# Reading an Antibody Interface on an Archaeal EAL Domain-Containing Protein

A lysine near the end of a helix stands out on this target, an archaeal EAL domain-containing protein. The starting antibody Fv surrounds it with aromatic rings and acidic side chains. All structures and binding effects here are model predictions, and experiments might show something different.

Target sequence: MSTYKVVFHLYEFKRSQIALSYIHNLFDDLGMDQVDFELVLNGSGVKLMKKESRFKSFLNNIAKRGVTFAVCANSLDDLGIEEEELLDFAEIVSAGVSELVKKQNQGWAYVKP

Starting design: VH: QVQLVQSGAEVKKPGSSVKVSCKASGGAVRKQIFSWVRQAPGQGLEWMGWINPYKGTTNYAQKFQGRVIITADESSNTAYMELNSLKSEDTAVYYCAKEEFSITIDGNNLTATETFIWGQGTMVTVSS VL: DIVLTQTPLSLPVSLGDQASISCRSSQSVVDSDNNSQLHWYLQKPGQSPKLLIYKASNRDSGVPDRFSGSGSGTDFTLKISRVEAEDLGVYFCSQVTFDFSWTFGAGTKLELK

In silico complex, binder last:
Amino acid sequence: MSTYKVVFHLYEFKRSQIALSYIHNLFDDLGMDQVDFELVLNGSGVKLMKKESRFKSFLNNIAKRGVTFAVCANSLDDLGIEEEELLDFAEIVSAGVSELVKKQNQGWAYVKP
Amino acid sequence: QVQLVQSGAEVKKPGSSVKVSCKASGGAVRKQIFSWVRQAPGQGLEWMGWINPYKGTTNYAQKFQGRVIITADESSNTAYMELNSLKSEDTAVYYCAKEEFSITIDGNNLTATETFIWGQGTMVTVSS
Amino acid sequence: DIVLTQTPLSLPVSLGDQASISCRSSQSVVDSDNNSQLHWYLQKPGQSPKLLIYKASNRDSGVPDRFSGSGSGTDFTLKISRVEAEDLGVYFCSQVTFDFSWTFGAGTKLELK
Repeated sequence: MSTYKVVFHLYEFKRSQIALSYIHNLFDDLGMDQVDFELVLNGSGVKLMKKESRFKSFLNNIAKRGVTFAVCANSLDDLGIEEEELLDFAEIVSAGVSELVKKQNQGWAYVKP
Repeated sequence: QVQLVQSGAEVKKPGSSVKVSCKASGGAVRKQIFSWVRQAPGQGLEWMGWINPYKGTTNYAQKFQGRVIITADESSNTAYMELNSLKSEDTAVYYCAKEEFSITIDGNNLTATETFIWGQGTMVTVSS
Repeated sequence: DIVLTQTPLSLPVSLGDQASISCRSSQSVVDSDNNSQLHWYLQKPGQSPKLLIYKASNRDSGVPDRFSGSGSGTDFTLKISRVEAEDLGVYFCSQVTFDFSWTFGAGTKLELK
């Protein structure tokens, strides 16, 4: 079994491009078909998932291929962002930190770009 | 190199159903998305739907909703398309296709490309 | 609801002619990444379609340089500088929507006069 399980953590929106570049490097090196991947977004990082995101086409394509995007509800509340402002494939979780703990307890490797 | 091999030609009566199989072999096939496209004699290509076998999700063209069922068996790397309530206008070659997906970085842009690799086609003839 | 309109539907040629095939999309291309997933396929008699051009202008591996694609926005063109016998068949353009529905043009039959 060579399937990798990786959870990325995006806390700051300004690091979005670097994080996505690392995702690309990971998929290019390991093969997208060999990686189960989730991006957890909290803090200002949740802004990446807004419908006007300049990365929306890329995000949409990797979501189709099974990448999951977990968006912290508390961070959305703190920033006044409504669920209807998010891309369709964004999955709201009650707390980003809890999602990170759950994935790591399930054996997912943690990466914070 | 992924290769797609489809089940053989079928002759069906109106009102019946057909189930066409498409087996992927060679290369890495996990998380592959399969589309079904048909072509009536002398006509163009009609996309019917796709399945993501890893997630078990489907997307059906509006024309075929309610009549088409697309399934997959990940253990055998096989996708299936079932079309119900057949009519003579359903006579066509049915293709499975694998979506090729790639990511490209061009300067500051990350882009994705999706194209089809096609199976050999399965002729389904609906006649009384 | 995206419609791809190909013109002409039939293109009679002599070998050695230049050929030009148009594909027009009913809606503008995806704005945020400046790319469209507009592709060209050739279907020779008795064969399944094969990719020629991807993302409007990129030739697939092994496709001769007499084939070229161009266009942006809603208008796209496939050109063949010198038609050869092996180029005869039906040419289809295709596009995929943001919600991952595929559409095809009706096809252009390239045939001898």

That lysine is target Lys64. Binder residues are marked HC (heavy chain) or LC (light chain), and unmarked residues belong to the target. Numbering is sequential along each chain. Each round alters the baseline, the best design so far.

## Round 1

Q: In CDR-H3, HC Ile103 packs against target His24 and Phe58, while HC Asn108 hydrogen-bonds to Gln17. Is HC I103F/N108Y a good or bad idea for binding?

A: A bad idea: predicted binding drops sharply, and no reliable pose emerges. Two aromatic rings may crowd the loop against the target's helices, though either replacement could be responsible. The baseline stays.

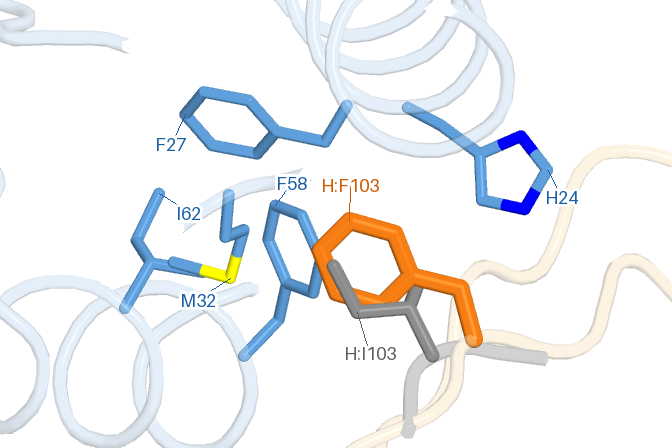
HC I103F near target His24, Phe27, Met32, Phe58 and Ile62, with the old side chain gray, the new one orange and target residues blue. Each close-up shows one of several predicted models, with close polar atoms joined by dashes; the discussion ignores those that don't recur across predictions.

## Round 2

Q: HC Glu114 forms a salt bridge with target Lys64. LC Phe98 lies against Lys56 and Asn60, its backbone hydrogen-bonding to the latter. Does HC E114H/LC F98L bind less or more avidly than the baseline?

A: Far less avidly, by prediction, so both are dropped. The complex is too uncertain to read. Histidine removes a negative charge and leucine a flat packing face, and either loss could matter.

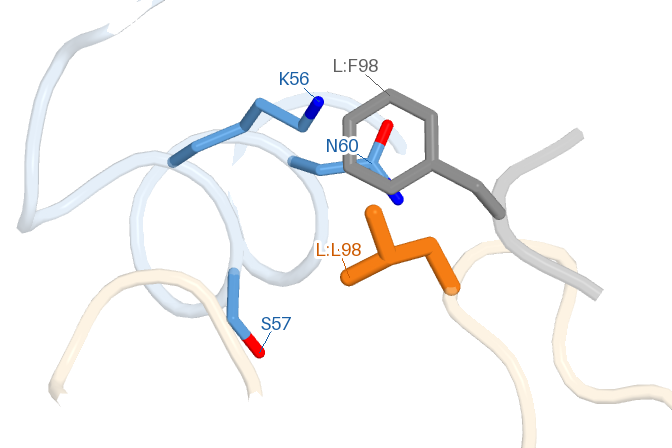
LC F98L beside target Lys56, Ser57 and Asn60.

## Round 3

Q: HC Leu110 nestles against target Leu20, Phe55 and Phe58. Would HC L110I make the binder better?

A: Probably not; it looks worse in the model, with no dependable pose. Isoleucine is equally greasy but branches nearer the backbone, which suggests that shape matters on this hydrophobic patch. Leucine stays.

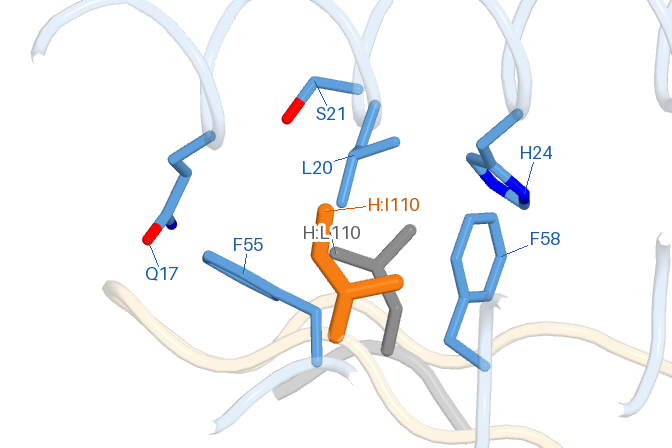
HC L110I among target Gln17, Leu20, Ser21, His24, Phe55 and Phe58.

## Round 4

Q: HC Thr111 only grazes target Phe58. Would HC T111M compromise the binder's hold?

A: Yes, severely, according to the prediction, and it is discarded. The binder cannot be placed with confidence. So faint a contact does not explain this; perhaps threonine, which favors extended backbones, helps shape CDR-H3.

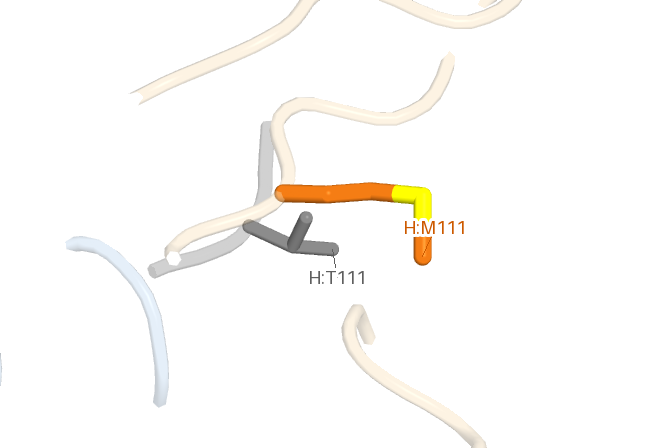
HC T111M, with no target residue close enough to be drawn.

## Round 5

Q: In CDR-H1, HC Lys31 touches target Asp33, hydrogen-bonds to the Val35 backbone and forms a salt bridge with Asp36. HC Ile33 packs against Lys64 and Arg65. Would HC K31W/I33Y tighten or loosen the grip?

A: Loosen it greatly, the model predicts, leaving no trustworthy pose. Lost charge beside the aspartates or added bulk at either position may be the cause. Neither replacement is kept.

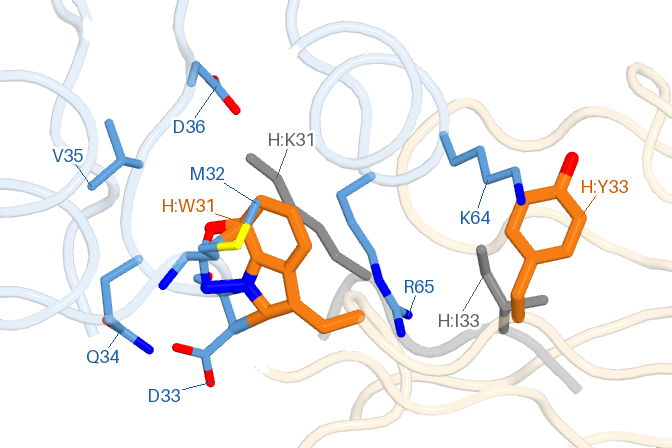
HC K31W/I33Y with target Met32 through Asp36, Lys64 and Arg65.

## Round 6

Q: HC Phe101 rests against target Met32, Asn61, Ile62 and Arg65, and HC Ile105 against His24. Is HC F101L/I105L a good or bad idea?

A: A good idea: predicted affinity rises, and this becomes the baseline. HC Leu101 keeps Met32 and Arg65, and HC Leu105 keeps His24. HC Leu110 leaves Phe55, but new hydrogen bonds join HC Glu99 to Arg65 and LC Ser32 to Ser57. The leucines may let the loops settle better, though their separate contributions are unknown.

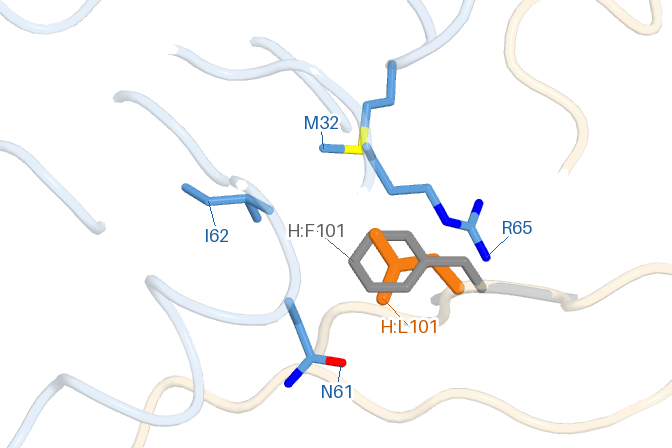
HC F101L near target Met32, Asn61, Ile62 and Arg65.

## Round 7

Q: HC Ala112 sits against target Phe58 and Asn61. Does HC A112Y bind less or more avidly than the baseline?

A: Much less avidly, as modelled, with no convincing arrangement of the complex. A methyl group already reaches the helix here, so a tyrosine ring probably has no room. Alanine stays.

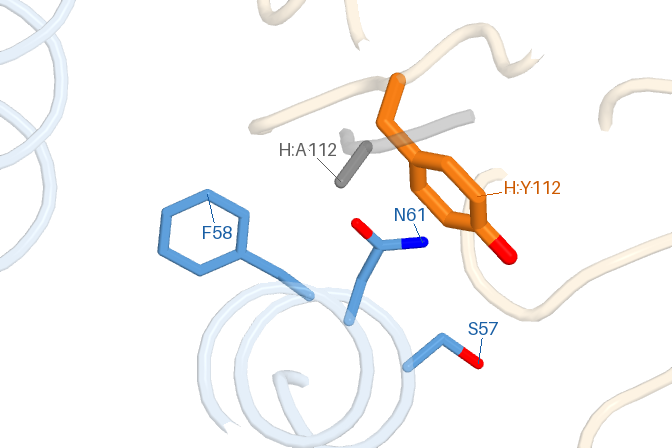
HC A112Y beside target Ser57, Phe58 and Asn61.

## Round 8

Q: HC Arg30 and HC Lys31 both form salt bridges with target Asp36, and the lysine also contacts Asp33 and Val35. Would HC R30Y/K31N make the binder better?

A: Probably not; the prediction is worse, and the pair is dropped. HC Tyr30 merely brushes Met32 and Asp33, while HC Asn31 packs on Met32. Both salt bridges vanish, and CDR-H3 loses packing on His24 and Met32 despite gains at Arg54 and Phe55. This acidic edge seems to favor positive charge.

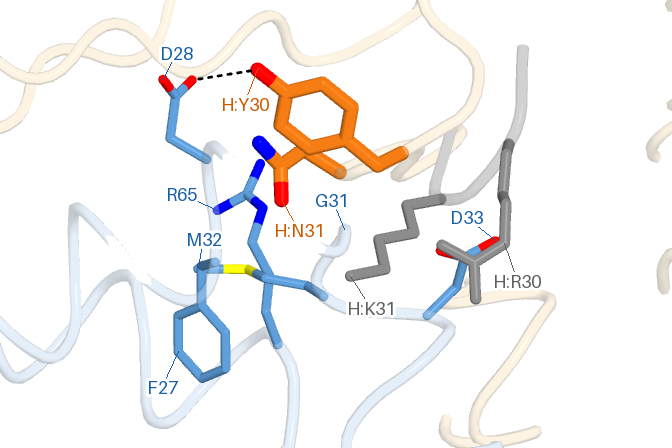
HC R30Y/K31N near target Phe27, Asp28, Gly31, Met32, Asp33 and Arg65, with the old binder laid onto the new pose.

## Round 9

Q: HC Leu101 packs against target Met32 and Arg65, while LC Phe98 meets Lys56 and Asn60. Would HC L101Q/LC F98H compromise the hold?

A: Yes, the computed hold weakens greatly and the pose becomes unreliable. Both replacements put polar groups where nonpolar ones packed, which may be costly. LC Phe98 has now been replaced in two losing pairs, but never alone. The baseline stands.

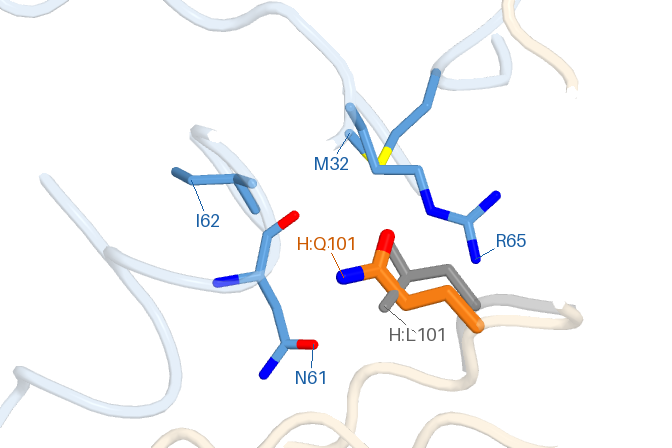
HC L101Q near target Met32, Asn61, Ile62 and Arg65.

## Round 10

Q: LC Ser32 hydrogen-bonds to target Ser57 and the Arg54 backbone, and touches Lys56. LC Phe100 packs against Asn60, Asn61 and Lys64. Would LC S32D/F100L tighten or loosen the grip?

A: Tighten it, by prediction, and both carry forward. LC Asp32 packs against Arg54, Lys56 and Ser57, hydrogen-bonding to Ser57 and the Lys56 backbone. LC Leu100 retains Asn60 and Lys64, and HC Ala28 now reaches Asp33. A carboxylate plausibly suits the basic start of this helix, although no salt bridge appears and the leucine may share the credit.

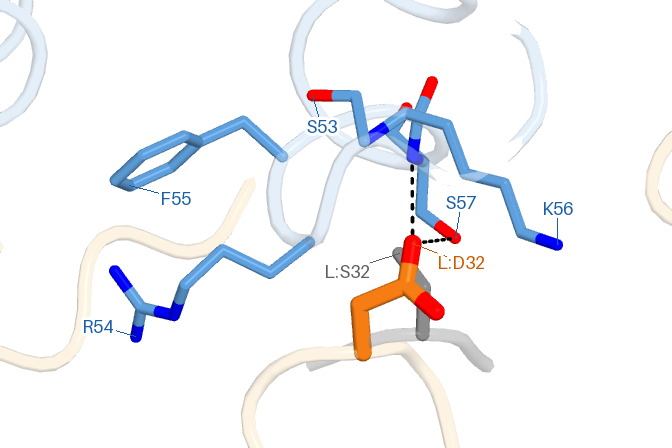
LC S32D alongside target Ser53, Arg54, Phe55, Lys56 and Ser57.

## Round 11

Q: In CDR-H2, HC Tyr54 hydrogen-bonds to target Asp36, and HC Lys55 lies against Gly66. Is HC Y54V/K55R a good or bad idea?

A: A bad idea: predicted binding falls, so the baseline holds. HC Arg55 still meets Gly66, but HC Val54 makes no lasting contact, and LC Asp32 loses its bond to Lys56. The missing tyrosine hydroxyl is a likely cause, though arginine is not tested alone.

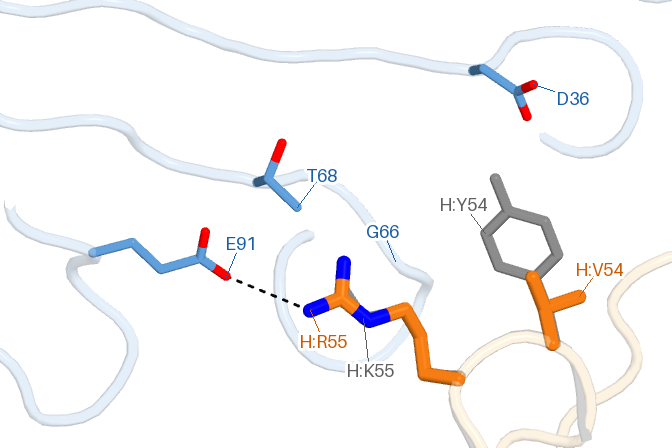
HC Y54V/K55R with target Asp36, Gly66, Thr68 and Glu91.

## Round 12

Q: HC Glu114 now forms salt bridges with both target Lys64 and Arg65. Does HC E114V bind less or more avidly than the baseline?

A: Far less avidly, the model says. HC Val114 only skims Asn61 and Arg65, and packing on His24 and Lys56 is lost elsewhere. HC Glu99 gains a salt bridge to Arg65, apparently without compensating. This lone replacement suggests that the basic pair needs an acid here, which also fits round 2. Glutamate stays.

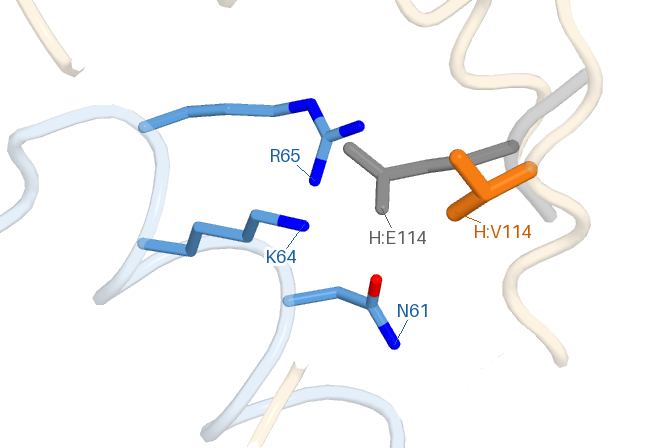
HC E114V near target Asn61, Lys64 and Arg65.

## Round 13

Q: LC Asp32 packs against target Arg54, Lys56 and Ser57, with hydrogen bonds to the last two. Would LC D32Y make the binder better?

A: Probably not; predicted binding is weaker, and aspartate is retained. LC Tyr32 leans on Arg54 and Phe55 without those hydrogen bonds, and LC Phe98 loses packing on Asn60. A short polar side chain, like serine or aspartate, seems to fit better than a ring.

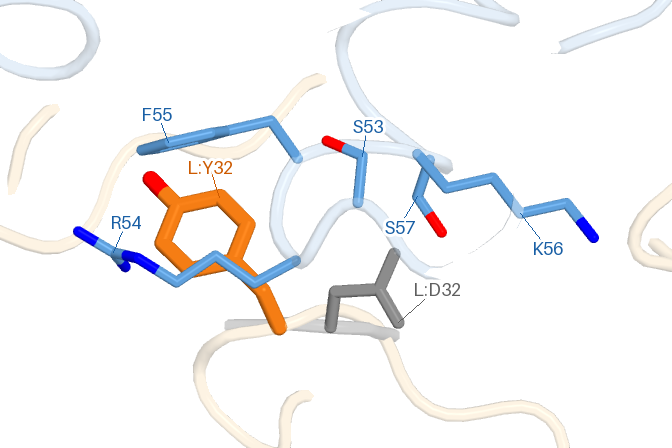
LC D32Y alongside target Ser53, Arg54, Phe55, Lys56 and Ser57.

## Round 14

Q: HC Asn52 hydrogen-bonds to the backbone of target Lys64. Would HC N52S compromise the hold?

A: Unlikely; the hold is predicted to tighten, and serine is kept. It preserves that bond, while HC Lys55 gains one to the Ala63 backbone and the backbones of HC Arg30 and HC Lys31 bond to Asp33. The HC Lys31 salt bridge and LC contacts with Lys56 and Asn60 are partly the price. The shorter side chain may let the heavy-chain loops draw closer.

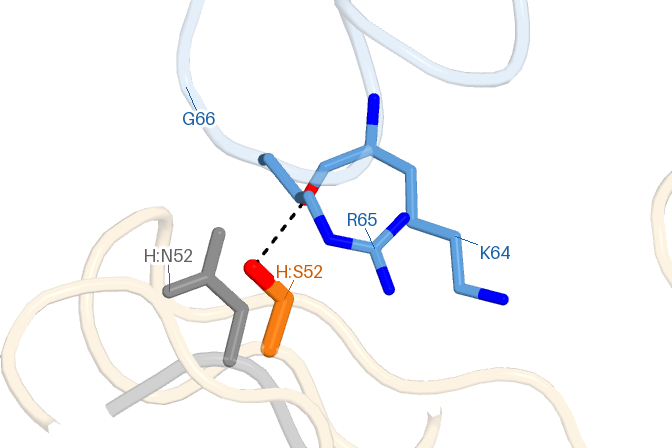
HC N52S beside target Lys64, Arg65 and Gly66.

## What the target wants

The best design carries HC N52S/F101L/I105L and LC S32D/F100L. Its predicted binding is far better than the start's, and its interface is modelled with confidence.

Final design: VH: QVQLVQSGAEVKKPGSSVKVSCKASGGAVRKQIFSWVRQAPGQGLEWMGWISPYKGTTNYAQKFQGRVIITADESSNTAYMELNSLKSEDTAVYYCAKEELSITLDGNNLTATETFIWGQGTMVTVSS VL: DIVLTQTPLSLPVSLGDQASISCRSSQSVVDDDNNSQLHWYLQKPGQSPKLLIYKASNRDSGVPDRFSGSGSGTDFTLKISRVEAEDLGVYFCSQVTFDLSWTFGAGTKLELK

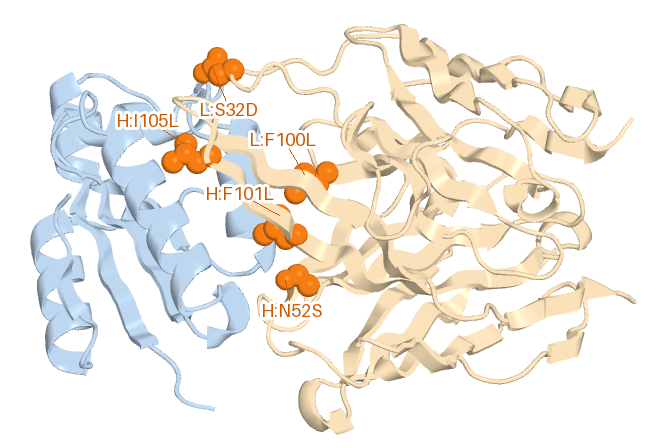
The whole final complex, with the target pale blue, the binder pale orange and side chains that differ from the start as orange spheres.

The predictions favor acids at HC Glu114 and HC Glu99 facing target Lys64 and Arg65, with HC Ile33, HC Trp50 and LC Leu100 packing around the lysine and a small HC Ser52 bonding to its backbone. Near Asp33 and Asp36, they favor positive charge at HC Arg30 and HC Lys31, plus the hydroxyl of HC Tyr54.

Across Leu20, His24, Met32 and Phe58, they favor aliphatic side chains: leucine at HC 101, 105 and 110, isoleucine at HC 103 and a tiny alanine at HC 112. Near Arg54 and Lys56, they favor LC Phe98 and a short polar residue at LC 32, although the aspartate there retains only Arg54 packing in the final model.

The predictions argue against removing the HC 114 acid, adding rings at HC 112 or LC 32, and swapping HC Leu110 for isoleucine or HC Thr111 for methionine. Preferences drawn from paired replacements remain less certain.